The target was a VOC family protein from Actinomycetota: MPEQPATISYIELPATELKDTKSFYTAVFGWSWVDYGPNYAAFAGAGIDGGFNTEATPATPHESGAESSNGPFVLFAANDLGAMERKIRDAGGEIVSGPYAYPGGNRFHFRDPSGNILGVYKSG

The starting antibody Fv, numbered sequentially along each chain, was: VH: QVQLVQSGAEVKKPGSSVKVSCKASGYIFRLRQIHWVRQAPGQGLEWMGVITIKNGKTDYNQRFKGRVTITADESTSTAYMELSSLRSEDTAVYYCARANTYSGYADYWGQGTLVTVSS VL: DIVMTQTPLSLSVTPGQPASISCRSSRSLVNSEGVTLLHWYLQKPGQSPQLLIYKVSMRDIGVPDRFSGSGSGTDFTLKISRVEAEDVGVYYCSQSLEYPITFGQGTKLEIK

Co-folded model of the target and the binder:
């Protein structure tokens, strides 16, 4: 019998500080956390498993002020882009581009506390 | 529901000091900067300085060098600006404003604090 | 210090008509990452300044789309396609490329 195709099952992101990262993602997305020592926190509630690693080398340096990612680009689905934009900005993230239209719907990009560039989209 | 609530109006004599407080709520205080901007009566906006809450780093406008001290207390989510050696030309409304570290634009402003310096 | 120069310093506009405000910086406002750090604030009568547009053309949340920003390098424009009574106030451009943060002189918009 043919083996099932492999799937993406875990996402790991760099972080500068776990405290700030956990506070931000809890406030914006409601994630919960399991710590694995002082340098790693795994998150739950994101639809896919993942974690943040303070020892990871970021693809884009977090102090650079860059507004695009050199690495994989993570998108979060949302029903209300305006509400999510406000949540992210109020929690201390920065909206770096959008909202704008693209073939998959509408989206914006934001910078998290560690300088990671991610996106939020609404299909349309 | 982000709010920056400043302390009340003050009347001061020349040569004295004033310390204005700015209480932040509705966001994660240490993730953003607090800037101080003043506006003399009938005049434009003048930037005084900034504190980056996370690391306590400050930067000041040279026009105020030696007279302005900006501090913050994370436990109370409150920033402070102290202006010393007051002169009559320091009469102004003093604003605190929240800004991000990367791009520096201010997306929320306090209500302003009138400081009147008169003999 | 980067000098910000606004023109005009005052505007009187009939409701429904367009308005345009120019802002010029003494140096390029583009940072090493290619981001242009030019922002617009509105101060309505008796109020604190409020963010209108950031990074040249990004409207803040809740700002009507009749406001638009454009420009590059040292020359920037704020446009209001159809002025309404609630738009009255003083408009400031500002740069955040380097400290001290500096503002234009302000442009007072009035309804005639």
């Amino acid at each position: 019998m043919p083996e099932q195709p492999a799937t993406i099952s875990y996402i790991e992101l760099p972080a500068t500080e776990l405290k700030d990262t956990k506070s931000f993602y809890t406030a914006v997305f409601g994630w919960s956390w399991v710590d694995y020592g002082p340098n790693y926190a795994a998150f739950a509630g994101a639809g896919i498993d993942g974690g943040f690693n303070t020892e990871a080398t970021p693809a884009t340096p977090h102090e650079s002020g860059a507004e695009s990612s050199n690495g994989p680009f993570v998108l979060f689905a949302a029903n209300d882009l305006g509400a999510m934009e406000r949540k992210i900005r109020d929690a201390g993230g920065e909206i770096v581009s959008g909202p704008y239209a693209y073939p998959g719907g509408n989206r914006f990009h934001f910078r998290d506390p560690s300088g990671n560039i991610l996106g939020v989209y609404k299909s349309g | 529901q982000v709010q920056l609530v400043q302390s009340g109006a003050e009347v001061k004599k020349p040569g004295s000091s004033v310390k204005v407080s700015c209480k932040a709520s509705g966001y994660i205080f240490r993730l953003r900067q607090i800037h101080w901007v003043r506006q003399a009566p009938g005049q434009g906006l003048e930037w005084m300085g900034v504190i980056t809450i996370k690391n306590g780093k400050t930067d000041y406008n040279q026009r105020f060098k030696g007279r302005v001290t900006i501090t913050a207390d994370e436990s109370t989510s409150t920033a402070y600006m102290e202006l010393s050696s007051l002169r009559s030309e320091d009469t102004a409304v003093y604003y605190c404003a929240r800004a991000n570290t990367y791009s520096g634009y201010a997306d929320y402003w306090g209500q302003g604090t009138l400081v009147t310096v008169s003999s | 210090d980067i000098v910000m120069t606004q023109t005009p310093l005052s505007l009187s506009v009939t409701p429904g008509q367009p308005a345009s405000i120019s802002c010029r910086s003494s140096r390029s406002l583009v940072n090493s990452e290619g981001v242009t750090l030019l922002h617009w604030y509105l101060q309505k009568p008796g109020q604190s300044p409020q963010l209108l547009i950031y990074k040249v053309s990004m409207r803040d949340i809740g700002v009507p789309d009749r406001f638009s920003g454009s420009g590059s390098g040292t020359d920037f424009t704020l446009k209001i396609s159809r002025v309404e009574a609630e738009d009255v106030g003083v408009y400031y451009c500002s740069q955040s490329l380097e400290y001290p943060i500096t503002f234009g002189q302000g442009t007072k918009l009035e309804i005639k």

All structures and binding effects described here were computed, and none was measured.

## Step 1: heavy Tyr102

Editing the starting design by heavy Tyr102→Phe was predicted to make it bind much less strongly. In CDR-H3, the tyrosine had rested against target strand residues Glu94 and Arg111. Phenylalanine kept the ring and lacked only the hydroxyl, yet the variant could not be placed reliably on the target. The contacts did not explain so large a loss, and the starting design remained the incumbent.

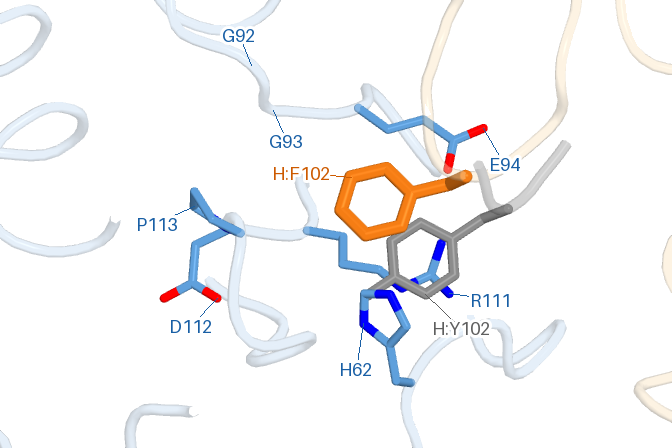
Heavy Tyr102→Phe near target Glu94 and Arg111, with the old side chain gray, the new one orange and target residues blue. Throughout, dashed lines are the polar contacts of just the one model drawn; only those that persist from model to model count as bonds in the text.

## Step 2: heavy Gly26

Introduced into the incumbent, heavy Gly26→Met produced no net change in predicted binding. Glycine and methionine alike only grazed target Asp90 from CDR-H1, so the added side chain apparently found little to grip. Heavy Lys54 gained a salt bridge to target Glu17 without evident benefit, and the mutation was dropped.

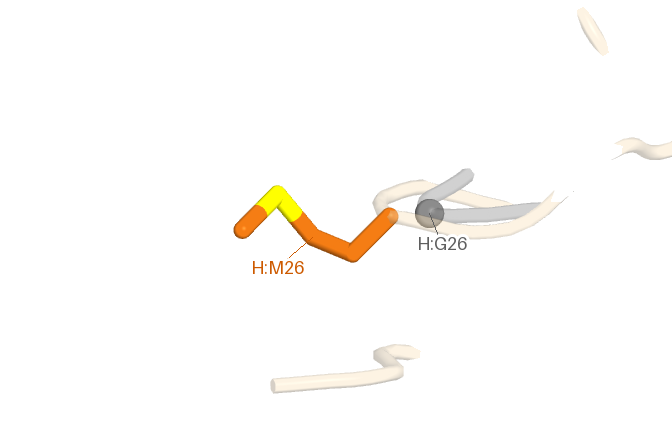
Heavy Gly26→Met, with no target residue near enough to be drawn.

## Step 3: light Val35

In the light Val35→Asn variant, predicted recognition of the target was far poorer. The CDR-L1 valine had leaned on target Glu67, whereas asparagine gave no dependable model of the complex. A polar amide may have been a poor substitute for a compact, nonpolar branch. Valine stayed.

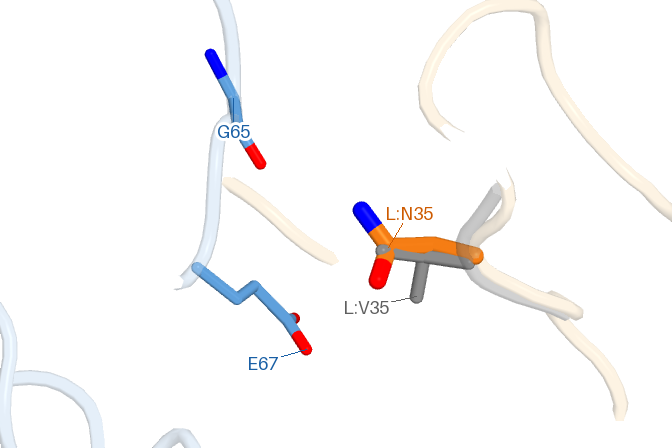
Light Val35→Asn laid onto the earlier design's pose, near target Gly65 and Glu67.

## Step 4: light Ile61

Built from the incumbent, the light Ile61→Met variant was predicted to be the weaker binder. From CDR-L2, isoleucine had lain against Glu85, Arg86 and Arg89 on a target helix. Such charged side chains have hydrocarbon stems that can support nonpolar packing. Flexible methionine perhaps sat there less firmly, though its complex was too uncertain to tell, and it was discarded.

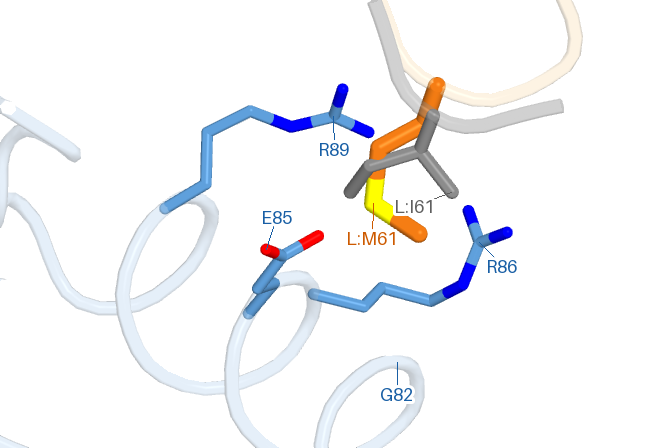
Light Ile61→Met beside target Glu85, Arg86 and Arg89.

## Step 5: light Val35

The complex bearing light Val35→Trp was predicted to be looser than the incumbent's. No reliable binding position emerged to show what replaced valine's contact with target Glu67. Bulky tryptophan cost less than asparagine had, but both results suggested that a small nonpolar residue suited this position in the starting design. Valine was again retained.

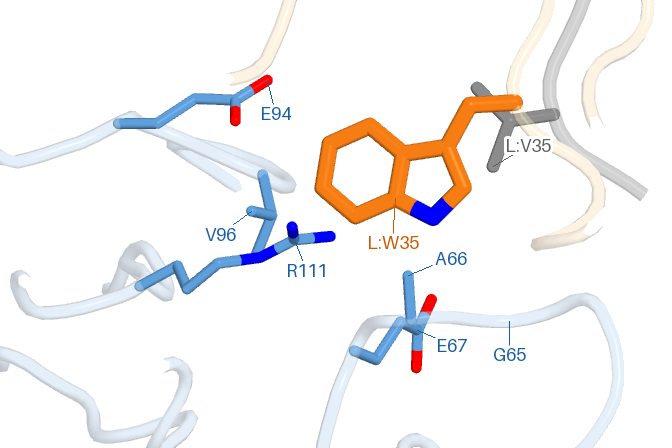
Light Val35→Trp near target Gly65, Ala66 and Glu67.

## Step 6: heavy Arg32

With heavy Arg32→Leu, the antibody was expected to bind much more strongly. The CDR-H1 arginine had hydrogen-bonded to the backbone of target Arg89, while leucine settled against Gly92 in the loop just beyond that helix. Glycine leaves backbone exposed for a nonpolar group to cover, and removing a positive charge near Arg89 may also have helped.

Heavy Leu31 gained contact with target Ala91, and light Met58 with Ile95. Meanwhile, heavy Arg30 lost its salt bridge to Glu17, light Glu33 left Ala66, and light Val35 left Glu67, so those contacts appeared dispensable in the new arrangement. This variant became the incumbent.

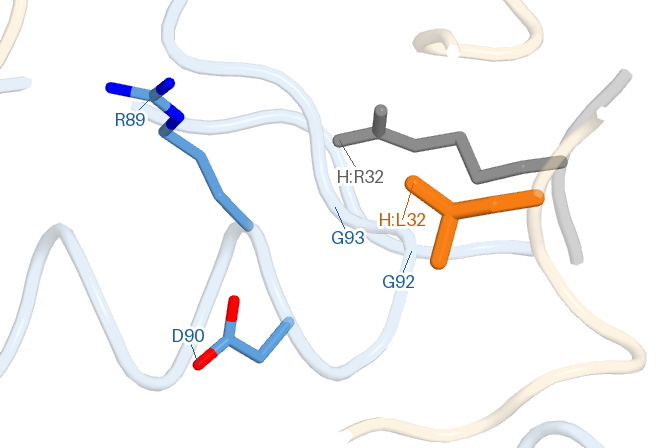
Heavy Arg32→Leu near target Arg89, Asp90 and Gly92.

## Step 7: light Ile61

Adding light Ile61→Tyr left predicted binding essentially unchanged. Isoleucine had by now been touching target Glu85 and Arg86. Tyrosine instead met Gly82 and Arg86 and hydrogen-bonded to the latter, apparently an even trade. Isoleucine was kept.

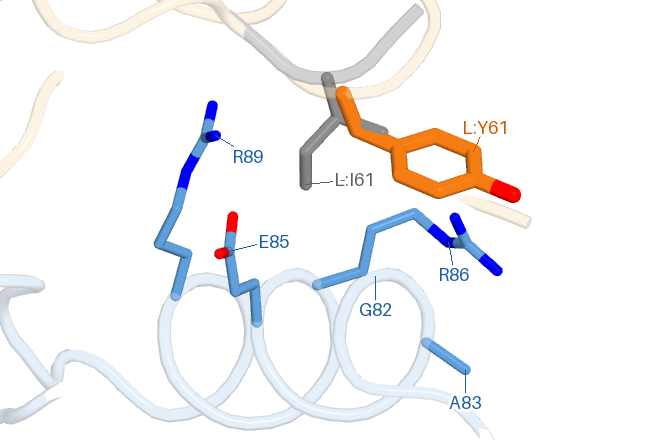
Light Ile61→Tyr near target Gly82, Glu85 and Arg86.

## Step 8: heavy Tyr102

When heavy Tyr102→Phe was tried in the Leu32 background, modelled recognition was intact. Tyrosine had been packing against target Glu94 and Arg111 and hydrogen-bonding to the backbone of Asp112 and Pro113. Phenylalanine gave up those bonds but kept the packing and extended it to Pro113. Leu32 may have steadied the complex enough to tolerate a mutation that had been costly in step 1. With nothing gained, tyrosine stayed.

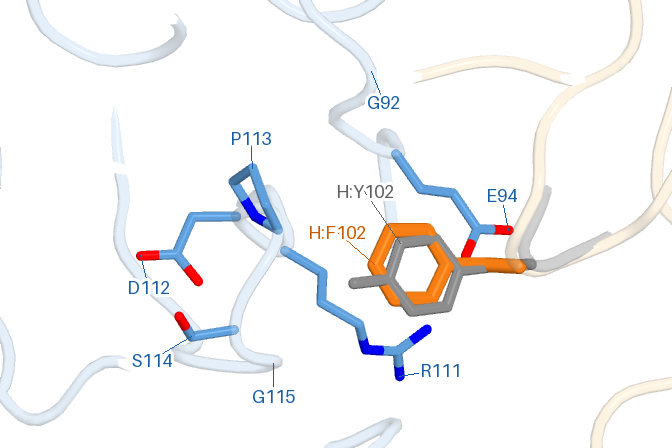
Heavy Tyr102→Phe near target Glu94, Arg111, Asp112 and Pro113.

## Step 9: heavy Arg30

The heavy Arg30→Tyr variant was predicted to be a stronger binder than the incumbent. This CDR-H1 arginine had formed a salt bridge with target Asp20 but also pressed against the like-charged Lys19. Tyrosine packed against Lys19 and Ser23 on the same helix and hydrogen-bonded to Asp20 and Ser23, while heavy Lys54 added packing against Asp20. A neutral ring probably relieved the repulsion while preserving polar contact. The mutation was carried forward.

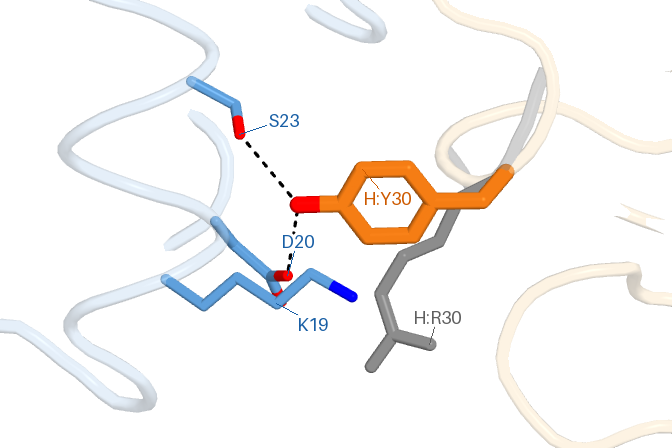
Heavy Arg30→Tyr beside target Lys19, Asp20 and Ser23.

## Step 10: heavy Tyr108

The complex carrying heavy Tyr108→Phe was likely no different in predicted strength from the incumbent's. The CDR-H3 tyrosine had only brushed target Asp90, and phenylalanine rested against Arg86 instead. Heavy Arg98 also ceased to crowd the like-charged target Arg89. These seemingly favorable changes brought no clear advantage, and the mutation was set aside.

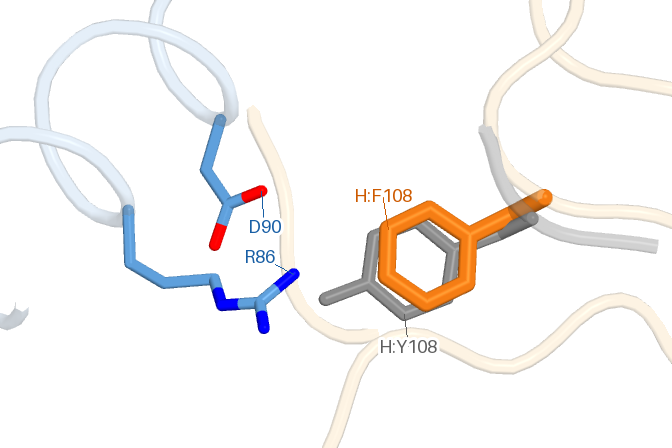
Heavy Tyr108→Phe near target Arg86 and Asp90.

## Step 11: heavy Leu31

Changing the incumbent by heavy Leu31→Asn was predicted to make it bind more strongly. Leucine had sat against target Asp20 and Ala91. Asparagine kept both contacts and added hydrogen bonds to their backbones and to Ser23. Its small amide thus linked CDR-H1 to two target helices, probably satisfying polar groups that leucine could only cover.

Heavy Tyr30 shifted to pack against and hydrogen-bond with target Glu17, surrendering its bond to Asp20 and its contacts with Ser23. Heavy framework Glu74 gained a salt bridge to Lys19. This variant became the incumbent.

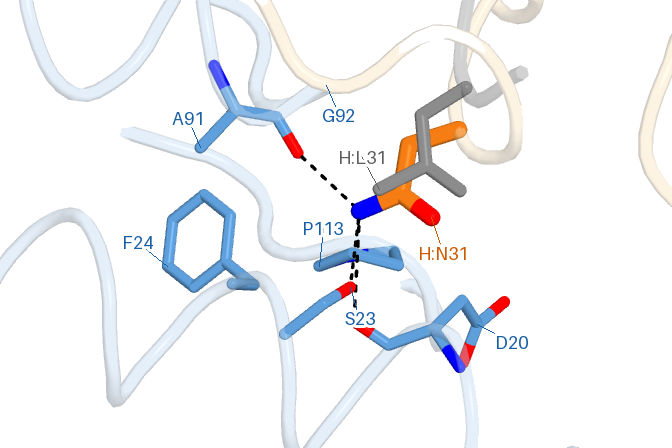
Heavy Leu31→Asn among target Asp20, Ser23 and Ala91.

## Step 12: heavy Arg98

Placed in the incumbent, heavy Arg98→Ile produced a large loss in predicted binding. This CDR-H3 arginine, close to target Arg89 in the starting design, had come to form a salt bridge with Asp90. Isoleucine could offer neither the charge nor the reach, which plausibly explained why no trustworthy complex emerged. Arginine stayed.

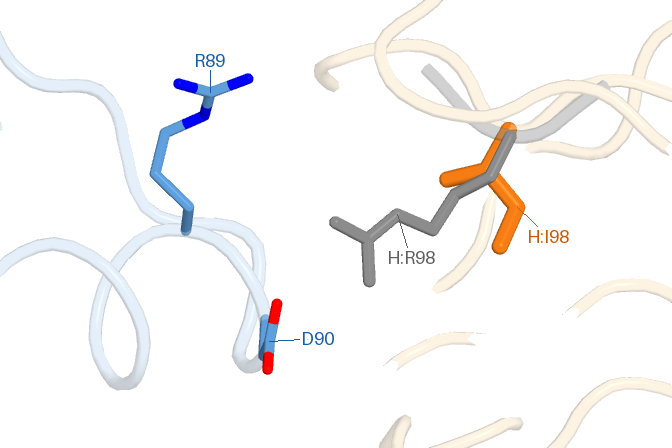
Heavy Arg98→Ile near target Arg89 and Asp90.

## Step 13: light Tyr54

In the light Tyr54→Phe variant, predicted recognition was preserved. Either ring at this framework position only skimmed target Arg89 and Ile95, suggesting that the hydroxyl contributed little. The incumbent stood.

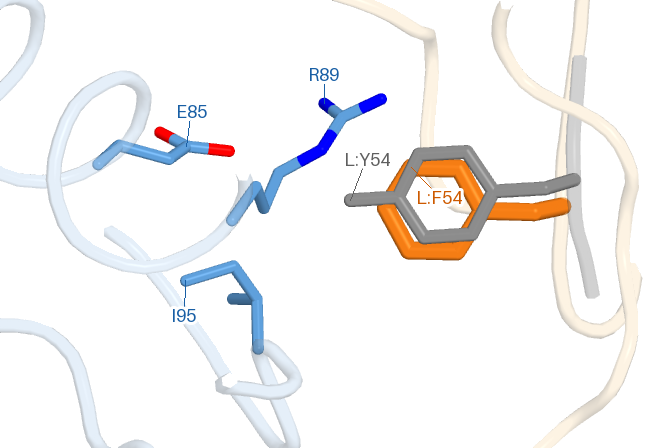
Light Tyr54→Phe near target Arg89 and Ile95.

## Step 14: heavy Arg98

Compared with the incumbent, the heavy Arg98→Asn variant was by far the weaker binder in the model. The salt bridge to target Asp90 vanished, asparagine found no stable partner, and the antibody shifted. Heavy Ile28 lost its backbone hydrogen bond with Asp90, heavy Asn31 its bond to the Asp20 backbone, and heavy Leu32 its contact with Gly92. Since polar and nonpolar replacements both fared badly, the long, charged arginine probably helped hold CDR-H1 in place on the target. It was retained.

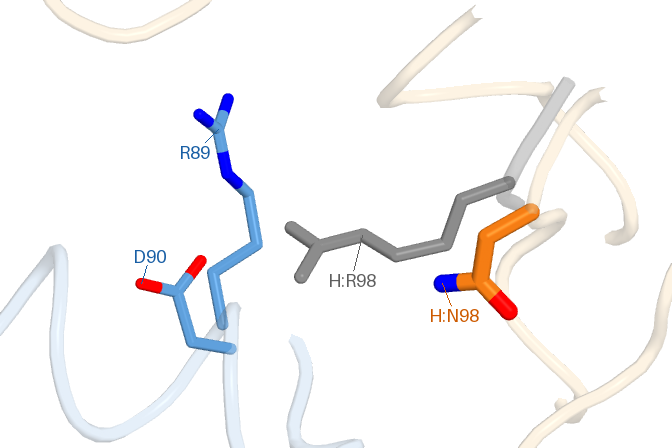
Heavy Arg98→Asn near target Arg89 and Asp90.

## Step 15: light Met58

With light Met58→Leu, the complex was expected to be about as tight as the incumbent's. Both nonpolar side chains made only glancing contact from CDR-L2 with target Ile95 and Gly98, leaving little to choose between them. Methionine was kept.

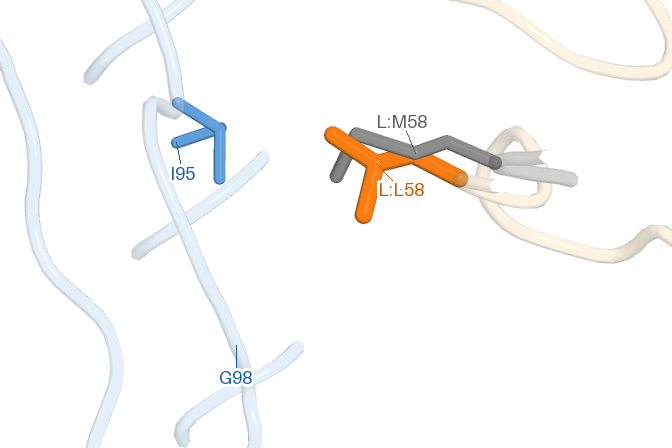
Light Met58→Leu near target Ile95 and Gly98.

## The resulting design

The best design combined heavy Arg32→Leu, Arg30→Tyr and Leu31→Asn, all in CDR-H1. Its interface was modelled with confidence, and it was predicted to bind far better than the starting antibody.

Its sequence was: VH: QVQLVQSGAEVKKPGSSVKVSCKASGYIFYNLQIHWVRQAPGQGLEWMGVITIKNGKTDYNQRFKGRVTITADESTSTAYMELSSLRSEDTAVYYCARANTYSGYADYWGQGTLVTVSS VL: DIVMTQTPLSLSVTPGQPASISCRSSRSLVNSEGVTLLHWYLQKPGQSPQLLIYKVSMRDIGVPDRFSGSGSGTDFTLKISRVEAEDVGVYYCSQSLEYPITFGQGTKLEIK

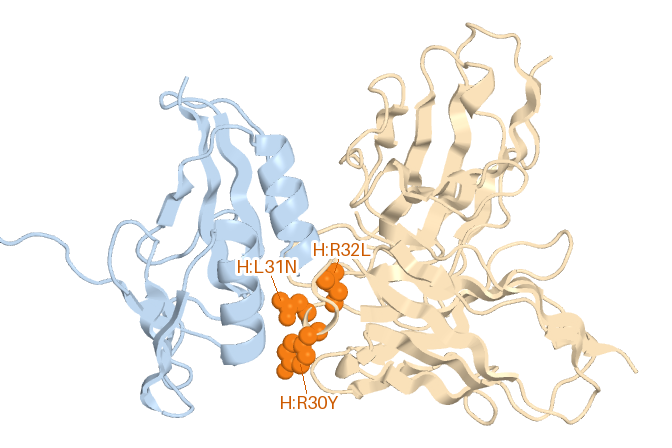
The whole final complex, with the target pale blue, the binder pale orange and side chains that differ from the start as orange spheres.

## What the predictions favored

The predictions favored neutral, well-matched side chains at three adjacent heavy-chain positions: an aromatic with a hydroxyl at 30 beside target Glu17 and Lys19, a small amide at 31 among Asp20, Ser23 and Ala91, and a nonpolar residue at 32 over Gly92. They also favored keeping heavy Arg98 opposite Asp90 and a ring at heavy 102 against Glu94 and Arg111, with tyrosine the safer choice.

Other modelled salt bridges supported the interface, though these binder residues were never mutated. Heavy Lys54, Glu74 and Asp107 paired with target Asp20, Lys19 and Arg89, respectively, and light Glu33, Lys55 and Asp60 with Arg111, Glu94 and Arg89.

The predictions argued against arginine at heavy 30 or 32, near the target's own positive charges, and against short, uncharged residues at heavy 98. In the starting design, they also disfavored asparagine or tryptophan at light 35 and methionine at light 61. The substitutions tried at the fringe, at heavy 26 and 108 and light 54 and 58, offered no predicted gain.